# Fitting a helical minibinder to an NADPH-dependent oxidoreductase

The site on this bacterial NADPH-dependent oxidoreductase poses a problem of mixed chemistry. Tryptophans, prolines and small alanines lie among charged side chains and polar backbone groups. A binder must cover the greasy parts without stranding polar groups away from water.

Target sequence: MTKIGIITGSTRPGRNSLQVAQWVKNIADKRGDAEYEIVDLKDYNLPMYAEPVAAVLSQDYQTPEAIPWSQKIAELDGYVFICPEYNRSVTSALKNAIDYLYVEWNNKAAGIVSYGSTGGVRGAEALRVILWELQVPTVRTHPAMSLFTDFVNMSEFKPADIHEGSVTTLLDQVNAWTNAFEPLRTQ

Starting binder, 69 residues: HDDEEYIRTLSNYIAYLAQLIEMLAELAEEAEEDGDEESEEMIEFVLEELEDELDDLEEFLEEAEEANQ

In silico complex, binder last:
Amino acid sequence: MTKIGIITGSTRPGRNSLQVAQWVKNIADKRGDAEYEIVDLKDYNLPMYAEPVAAVLSQDYQTPEAIPWSQKIAELDGYVFICPEYNRSVTSALKNAIDYLYVEWNNKAAGIVSYGSTGGVRGAEALRVILWELQVPTVRTHPAMSLFTDFVNMSEFKPADIHEGSVTTLLDQVNAWTNAFEPLRTQ
Amino acid sequence: HDDEEYIRTLSNYIAYLAQLIEMLAELAEEAEEDGDEESEEMIEFVLEELEDELDDLEEFLEEAEEANQ
Repeated sequence: MTKIGIITGSTRPGRNSLQVAQWVKNIADKRGDAEYEIVDLKDYNLPMYAEPVAAVLSQDYQTPEAIPWSQKIAELDGYVFICPEYNRSVTSALKNAIDYLYVEWNNKAAGIVSYGSTGGVRGAEALRVILWELQVPTVRTHPAMSLFTDFVNMSEFKPADIHEGSVTTLLDQVNAWTNAFEPLRTQ
Repeated sequence: HDDEEYIRTLSNYIAYLAQLIEMLAELAEEAEEDGDEESEEMIEFVLEELEDELDDLEEFLEEAEEANQ
């Protein structure tokens, strides 16, 4: 059974990424086409990346927390990133988690759901370029949530009705690409 | 210099996508030969999306290279 991880992109107290991830999972679970799992970045307690050898060169991780993180990412067939925009880019927490690994990401499809004051679009574009470096193709559909219109007080997630359709389209694409890439993962 | 790194990353990803497209095209041909219409149609749909993306990225690369001159 295809396994798709919905990765939260923030760890700070008061973060919104968990609410968004849960909303995406609620939509995804109605589909019956894959196992959808929230991968909450906060649960992995990743210290600031300081491995002595770049992840592209070695999977002999010296940081104990990297081992369960590597195992979780490796077992997933595809991803949906919940991507807040901090300072025009991805969050430090998400970038840190991504930087720990390399081959675990390769040849797996991803979708991006972003949020921020202007939909988080600049954070999403930064993430897309990061994922290019990791050989993670990203689907075209990109739901972008506004802190001003899709949240109450920028803290209670209340998405506009139109976003469910775009998330459904994103999941169609992530599922199709993930299944098409299956022979590449079993080799 | 930052533009050079962006151009390098984009160029490498374009090469990767072209290779991915080639591998999927072979898988679609195998599905056709096996009479597996469902797999063939799914892979061909994904190929179309990847080919559109590749075309867009090749345009971005050309634009980035012109701006770096």

Nothing here has been tested at the bench: all structures and changes in binding come from computation.

In the starting model, the binder's first helix runs past target Trp132, Pro137 and Phe181, while its second crosses Ala176, Trp177 and Ala180. Throughout, residues numbered above 100 belong to the target and the rest to the binder. Each mutant is made from, and compared with, the best design so far, called the template.

## Ile43Phe

Problem: Classify the predicted effect of Ile43Phe on binding as increased, decreased or unchanged.

Solution: Increased. Ile43, in the second helix, makes no lasting contact, whereas phenylalanine reaches target Ala180. An alanine leaves room above the helix surface, and the longer side chain plausibly fills it. Elsewhere, Tyr13 gains contact with Pro137 and Glu49 gains a hydrogen bond to Gln173. This mutant becomes the template.

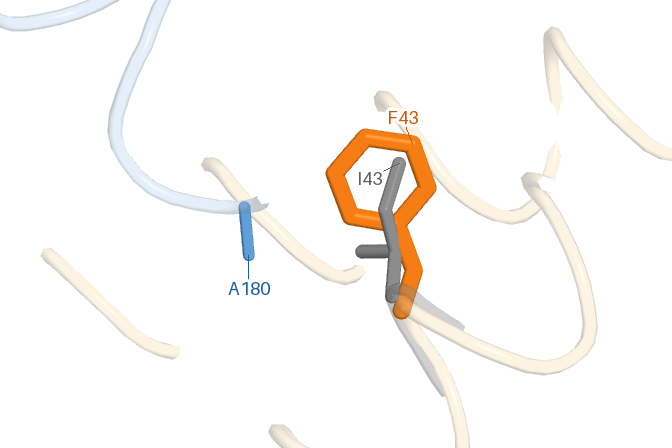
Ile43Phe beside Ala180, with the old side chain in gray, the new one in orange and the target in blue. In every panel, a dashed line is a polar contact in that particular model; the text counts only contacts that most of the models share.

## Tyr13Phe, Leu27Val, Phe43Ala and Glu53Met

Problem: Relative to the template, would Tyr13Phe, Leu27Val, Phe43Ala and Glu53Met together be expected to raise or lower binding?

Solution: Lower it, most likely. Phe13 still covers Trp132 and Pro137, Val27 still meets Pro183, and Met53 exchanges a faint contact with Arg140 for one with Trp177. However, Ala43 cannot reach Ala180. The Tyr6–Val129 and Tyr16–Pro137 contacts also disappear, as does the Glu49–Gln173 hydrogen bond. Losing the ring at 43 may contribute, but no change is isolated. The template stays.

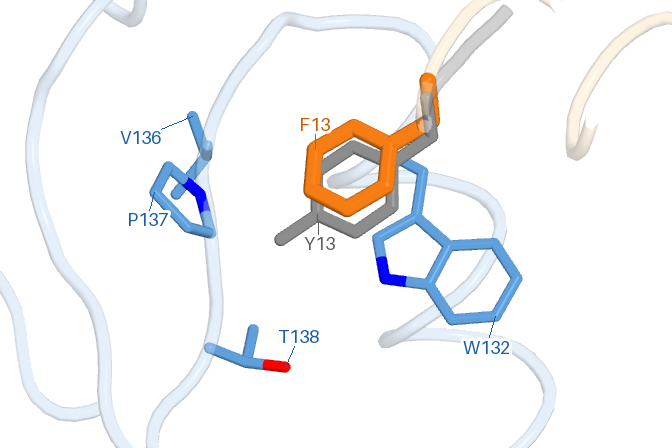
Tyr13Phe with target Trp132, Val136, Pro137 and Thr138.

## Leu20Phe

Problem: Would ordering Leu20Phe give a better binder than the template?

Solution: No, a worse one is predicted, so Leu20 stays. This first-helix leucine rests against Phe181, and phenylalanine touches both Phe181 and Leu184. The added contact does not explain the decline, though a rigid ring may fit this space awkwardly.

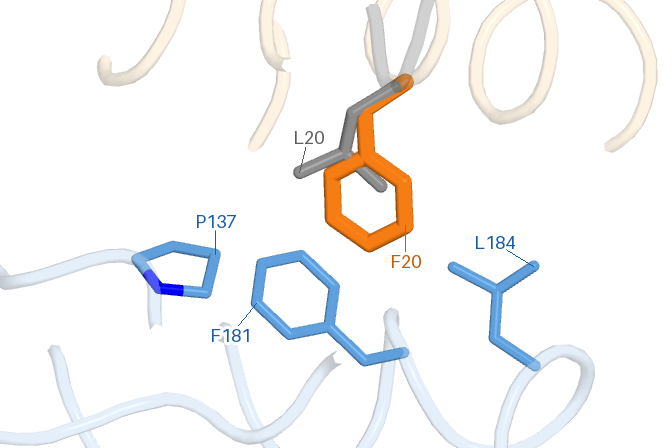
Leu20Phe with target Pro137, Phe181 and Leu184.

## Glu53Gln

Problem: Would Glu53Gln hurt how the binder sticks to the target?

Solution: No, the model suggests no real effect. Glu53, in the second helix, only grazes Arg140 in the template. The neutral amide instead forms a hydrogen bond with the backbone of Thr138. Trading one exposed polar contact for another seems to gain little, and the template is retained.

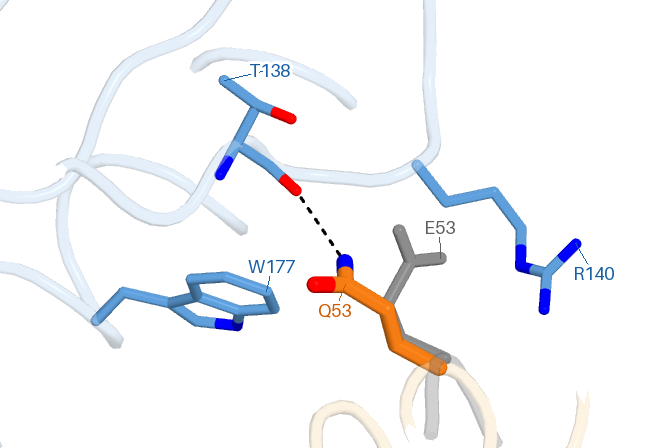
Glu53Gln with target Thr138, Arg140 and Trp177.

## Leu57Ala

Problem: Does Leu57Ala compromise predicted binding relative to the template?

Solution: No, it roughly matches it. Leu57 lies against Trp132, which alanine is too short to reach, and Thr9 also loses touch with that ring. Phe60, farther along the second helix, now contacts Trp132 and may compensate. The change is not adopted.

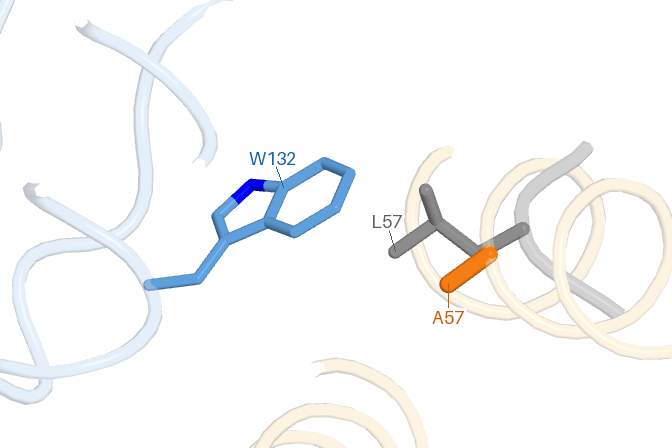
Leu57Ala beside target Trp132.

## Tyr16Ile

Problem: Answer with up, down or flat: how does Tyr16Ile affect predicted binding?

Solution: Down, and steeply. From the first helix, Tyr16 lies across Gln135 and Pro137 and forms hydrogen bonds with Asn107 and the Gln135 backbone. Isoleucine keeps only the contact with Gln135. A short, branched side chain apparently cannot span these loops, although this mutant cannot separate the loss of the ring from that of the hydroxyl. Tyr16 stays.

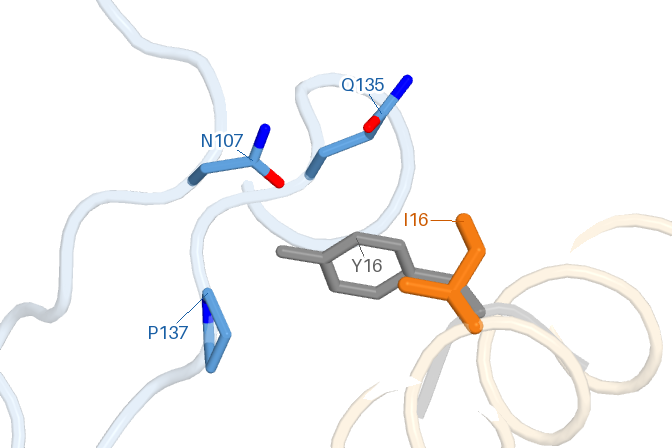
Tyr16Ile with target Asn107, Gln135 and Pro137.

## Thr9Leu, Tyr13Phe, Leu27Asp and Phe43His

Problem: Classify the predicted effect of Thr9Leu, Tyr13Phe, Leu27Asp and Phe43His together as increased, decreased or unchanged.

Solution: Essentially unchanged. Leu9 keeps threonine's contacts with Trp132 and Glu133 but has no hydroxyl to bond with the latter. Phe13 preserves the ring against Trp132 and Pro137. The polar Asp27 and His43 only skim Pro183 and Ala180, respectively, and Tyr6 leaves Val129.

In exchange, Met42 meets Ala176, Phe45 meets Gln173, and Glu53 forms a salt bridge with Arg128. Gains and losses may cancel, and Tyr13Phe is evidently tolerable in this company. The template stays.

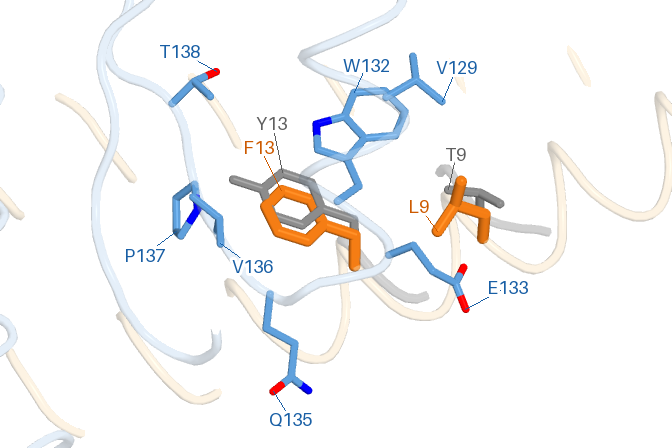
Thr9Leu and Tyr13Phe with target residues including Val129, Trp132, Glu133 and Pro137.

## Arg8Lys

Problem: Relative to the template, would Arg8Lys be expected to raise or lower binding?

Solution: Neither; binding would likely stay about the same. Arg8, early in the first helix, forms a salt bridge with Glu133. Lysine keeps the charge but finds no stable partner, and Tyr6 loses Val129. The bridge seems to be worth little, perhaps because water competes for both charges. The change is not kept.

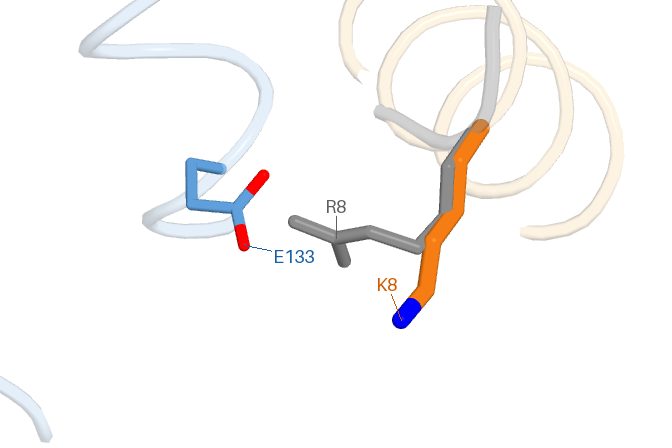
Arg8Lys beside target Glu133.

## Arg8His, Tyr13Ile, Phe43Met and Leu50Tyr

Problem: Would ordering a mutant with Arg8His, Tyr13Ile, Phe43Met and Leu50Tyr give a better binder?

Solution: No, a far worse one is predicted. The mutant cannot be placed reliably on the target, so its contacts are unknown. In the template, Arg8 pairs with Glu133, Tyr13 covers Trp132 and Pro137, Phe43 meets Ala180, and Leu50 meets Trp177. Removing the ring at 13 or crowding Trp177 with tyrosine could be costly, but blame cannot be assigned. The template stays.

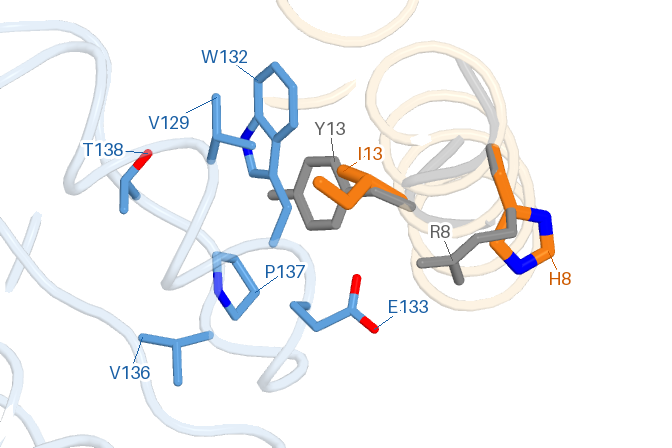
Tyr13Ile and Arg8His, laid onto the template's pose, with target residues including Trp132, Glu133 and Pro137.

## Thr9Ile, Tyr16Phe, Glu53Ala and Phe60Arg

Problem: Would Thr9Ile, Tyr16Phe, Glu53Ala and Phe60Arg together hurt how the binder sticks?

Solution: No, they are predicted to help. Ile9 gives up Trp132 and the hydrogen bond to Glu133, but lies against Val129 and Glu133. Phe16 loses tyrosine's hydrogen bonds yet spans Asn107, Gln135 and Pro137. Set beside Tyr16Ile, this suggests that the ring matters more than the hydroxyl. Ala53 drops a marginal contact with Arg140, and Arg60 forms a salt bridge with Glu125 where phenylalanine had no regular partner.

Tyr13 also gains a hydrogen bond to the Thr138 backbone. Meanwhile, Tyr6 leaves Trp132, Leu27 leaves Pro183, and Glu5 comes near the like-charged Glu133. The credit belongs to the set, and all four changes enter the new template.

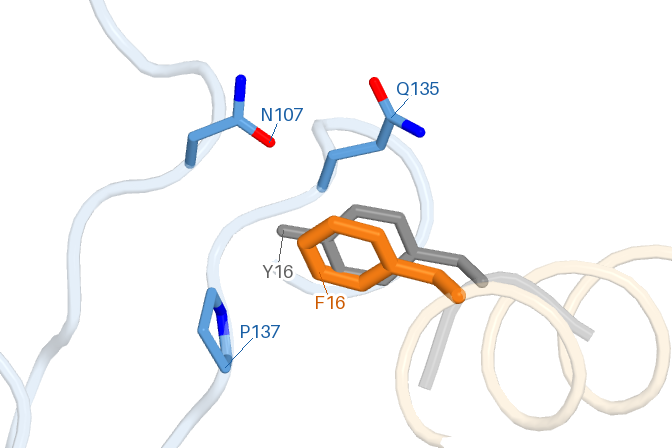
Tyr16Phe with target Asn107, Gln135 and Pro137.

## Tyr13Leu, Phe43Tyr, Glu49Val and Arg60Val

Problem: Do Tyr13Leu, Phe43Tyr, Glu49Val and Arg60Val together compromise predicted binding?

Solution: Yes, severely, and no trustworthy complex emerges. Leucine lacks the ring that Tyr13 sets against Trp132 and Pro137, and the hydroxyl it offers Thr138. Valine can reproduce neither Glu49's hydrogen bonds to Gln173 and Trp177 nor Arg60's bridge to Glu125. Tyr43 adds a hydroxyl to the ring that met Ala180. Any of these could contribute, and the template stays.

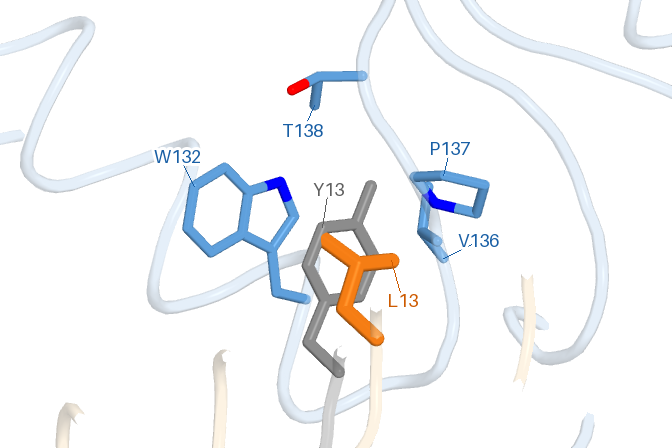
Tyr13Leu with target Trp132, Val136, Pro137 and Thr138.

## Leu20Ile

Problem: Up, down or flat: how does Leu20Ile affect predicted binding?

Solution: Flat. Isoleucine keeps the contact with Phe181 and adds Leu184, while Leu17 settles against Pro137. Phenylalanine also reached Leu184 and fared worse, so a leucine-sized aliphatic group appears to count for more here than the extra contact. Leu20 stays.

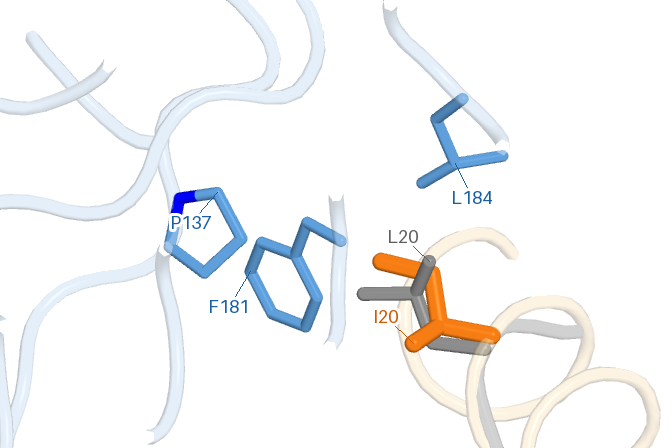
Leu20Ile with target Pro137, Phe181 and Leu184.

## Gln69Ser

Problem: Classify the predicted effect of Gln69Ser as increased, decreased or unchanged.

Solution: Unchanged. This is the binder's last residue, beyond the second helix, and neither polar side chain engages the target. The template is retained.

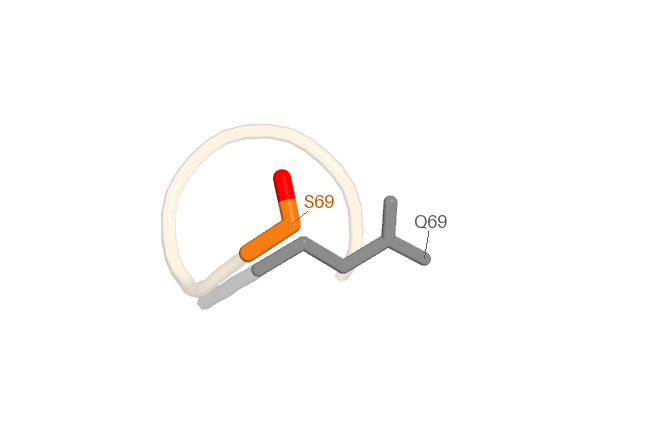
Gln69Ser, with no target residue near enough to draw.

## Glu40Gln

Problem: Relative to the template, would Glu40Gln be expected to raise or lower binding?

Solution: Neither, most likely. Position 40 is in the second helix, and neither the acid nor the amide holds a contact with the target. Elsewhere, Glu5 no longer sits close to Glu133, with no evident benefit. The template stays.

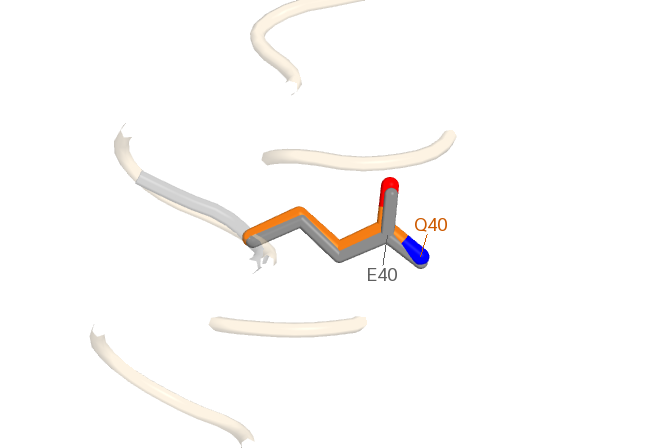
Glu40Gln, with no target residue close enough to show.

## Ile9Val, Leu10Lys, Phe16Ile and Glu49Met

Problem: Would ordering a mutant with Ile9Val, Leu10Lys, Phe16Ile and Glu49Met give a better binder?

Solution: No, it is expected to be much worse, and its position on the target is unresolved. Valine shortens the side chain that met Val129 and Glu133, while lysine puts a charge where Leu10 touched Trp132. Methionine is a poor substitute for Glu49's hydrogen bonding to Gln173 and Trp177. Isoleucine at 16 was damaging alone in an earlier template, making it a likely contributor. None of the changes is kept.

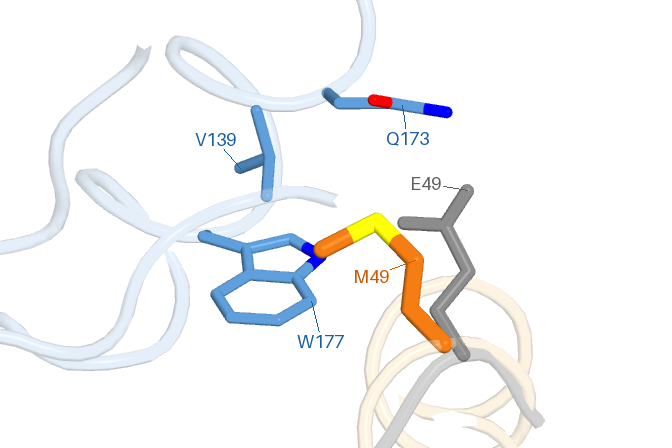
Glu49Met, laid onto the template's pose, with target Val139, Gln173 and Trp177.

## Tyr6Arg, Leu17Tyr, Met42Leu and Glu49Val

Problem: Would Tyr6Arg, Leu17Tyr, Met42Leu and Glu49Val together hurt how the binder sticks?

Solution: Yes, they are predicted to hurt badly, leaving no dependable model of the complex. Arginine replaces the ring beside Val129, tyrosine adds bulk where Leu17 brushed Pro137, and leucine shortens Met42's reach toward Asn179 and Ala180. Valine again removes Glu49's hydrogen-bonding group. That loss is a recurring suspect, though it is never tested alone. The template stays.

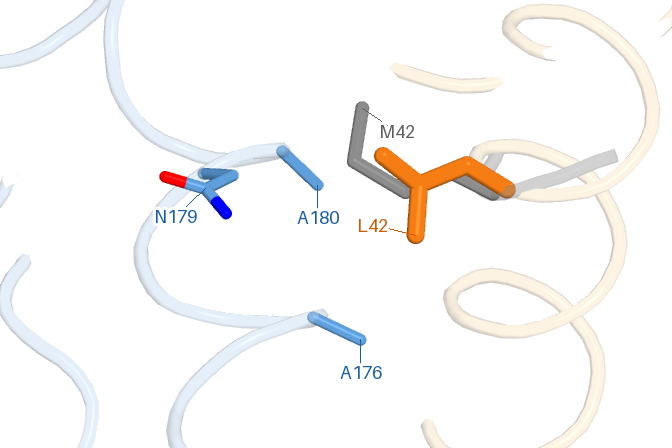
Met42Leu, laid onto the template's pose, with target Ala176, Asn179 and Ala180.

## What this target asks of a binder

The best design combines Ile43Phe with Thr9Ile, Tyr16Phe, Glu53Ala and Phe60Arg. It is predicted to bind better than the starting design, and its interface is modelled with confidence.

Final sequence: HDDEEYIRILSNYIAFLAQLIEMLAELAEEAEEDGDEESEEMFEFVLEELEDALDDLEERLEEAEEANQ

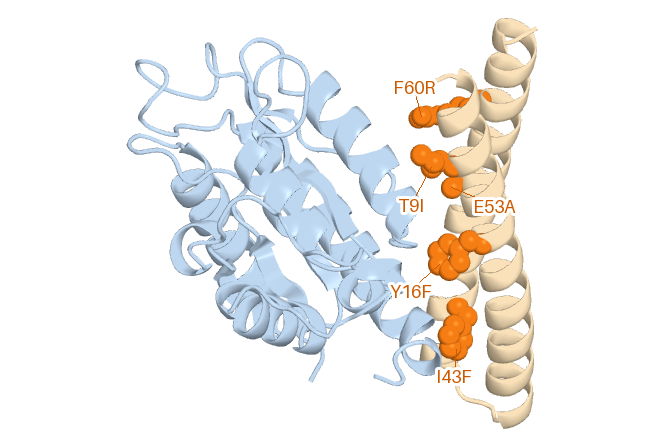
The final complex, with the target in pale blue, the binder in pale orange and the side chains that differ from the start as orange spheres.

On the first helix, the predictions favor an aromatic ring at 16, spanning the target's loops at Asn107, Gln135 and Pro137, and a leucine-sized aliphatic group at 20 against Phe181. They also point to a ring at 13, beside Leu10, to cover Trp132, although position 13 is only ever changed in combination.

On the second helix, they favor phenylalanine at 43 over Ala180, with Val46 and Leu50 providing nonpolar cover for Trp177. Glu49 appears worth keeping for its hydrogen bonds to Gln173 and Trp177, since every mutant that makes it nonpolar fares far worse, always alongside other changes. Ile9 near Val129 and Arg60 opposite Glu125 are supported only as part of a set. Positions 8, 40, 53, 57 and 69 tolerate the single changes tried.

The clearest things to avoid, by these predictions, are isoleucine at 16 and phenylalanine at 20. More tentatively, avoid aliphatic side chains at 13 and nonpolar ones at 49.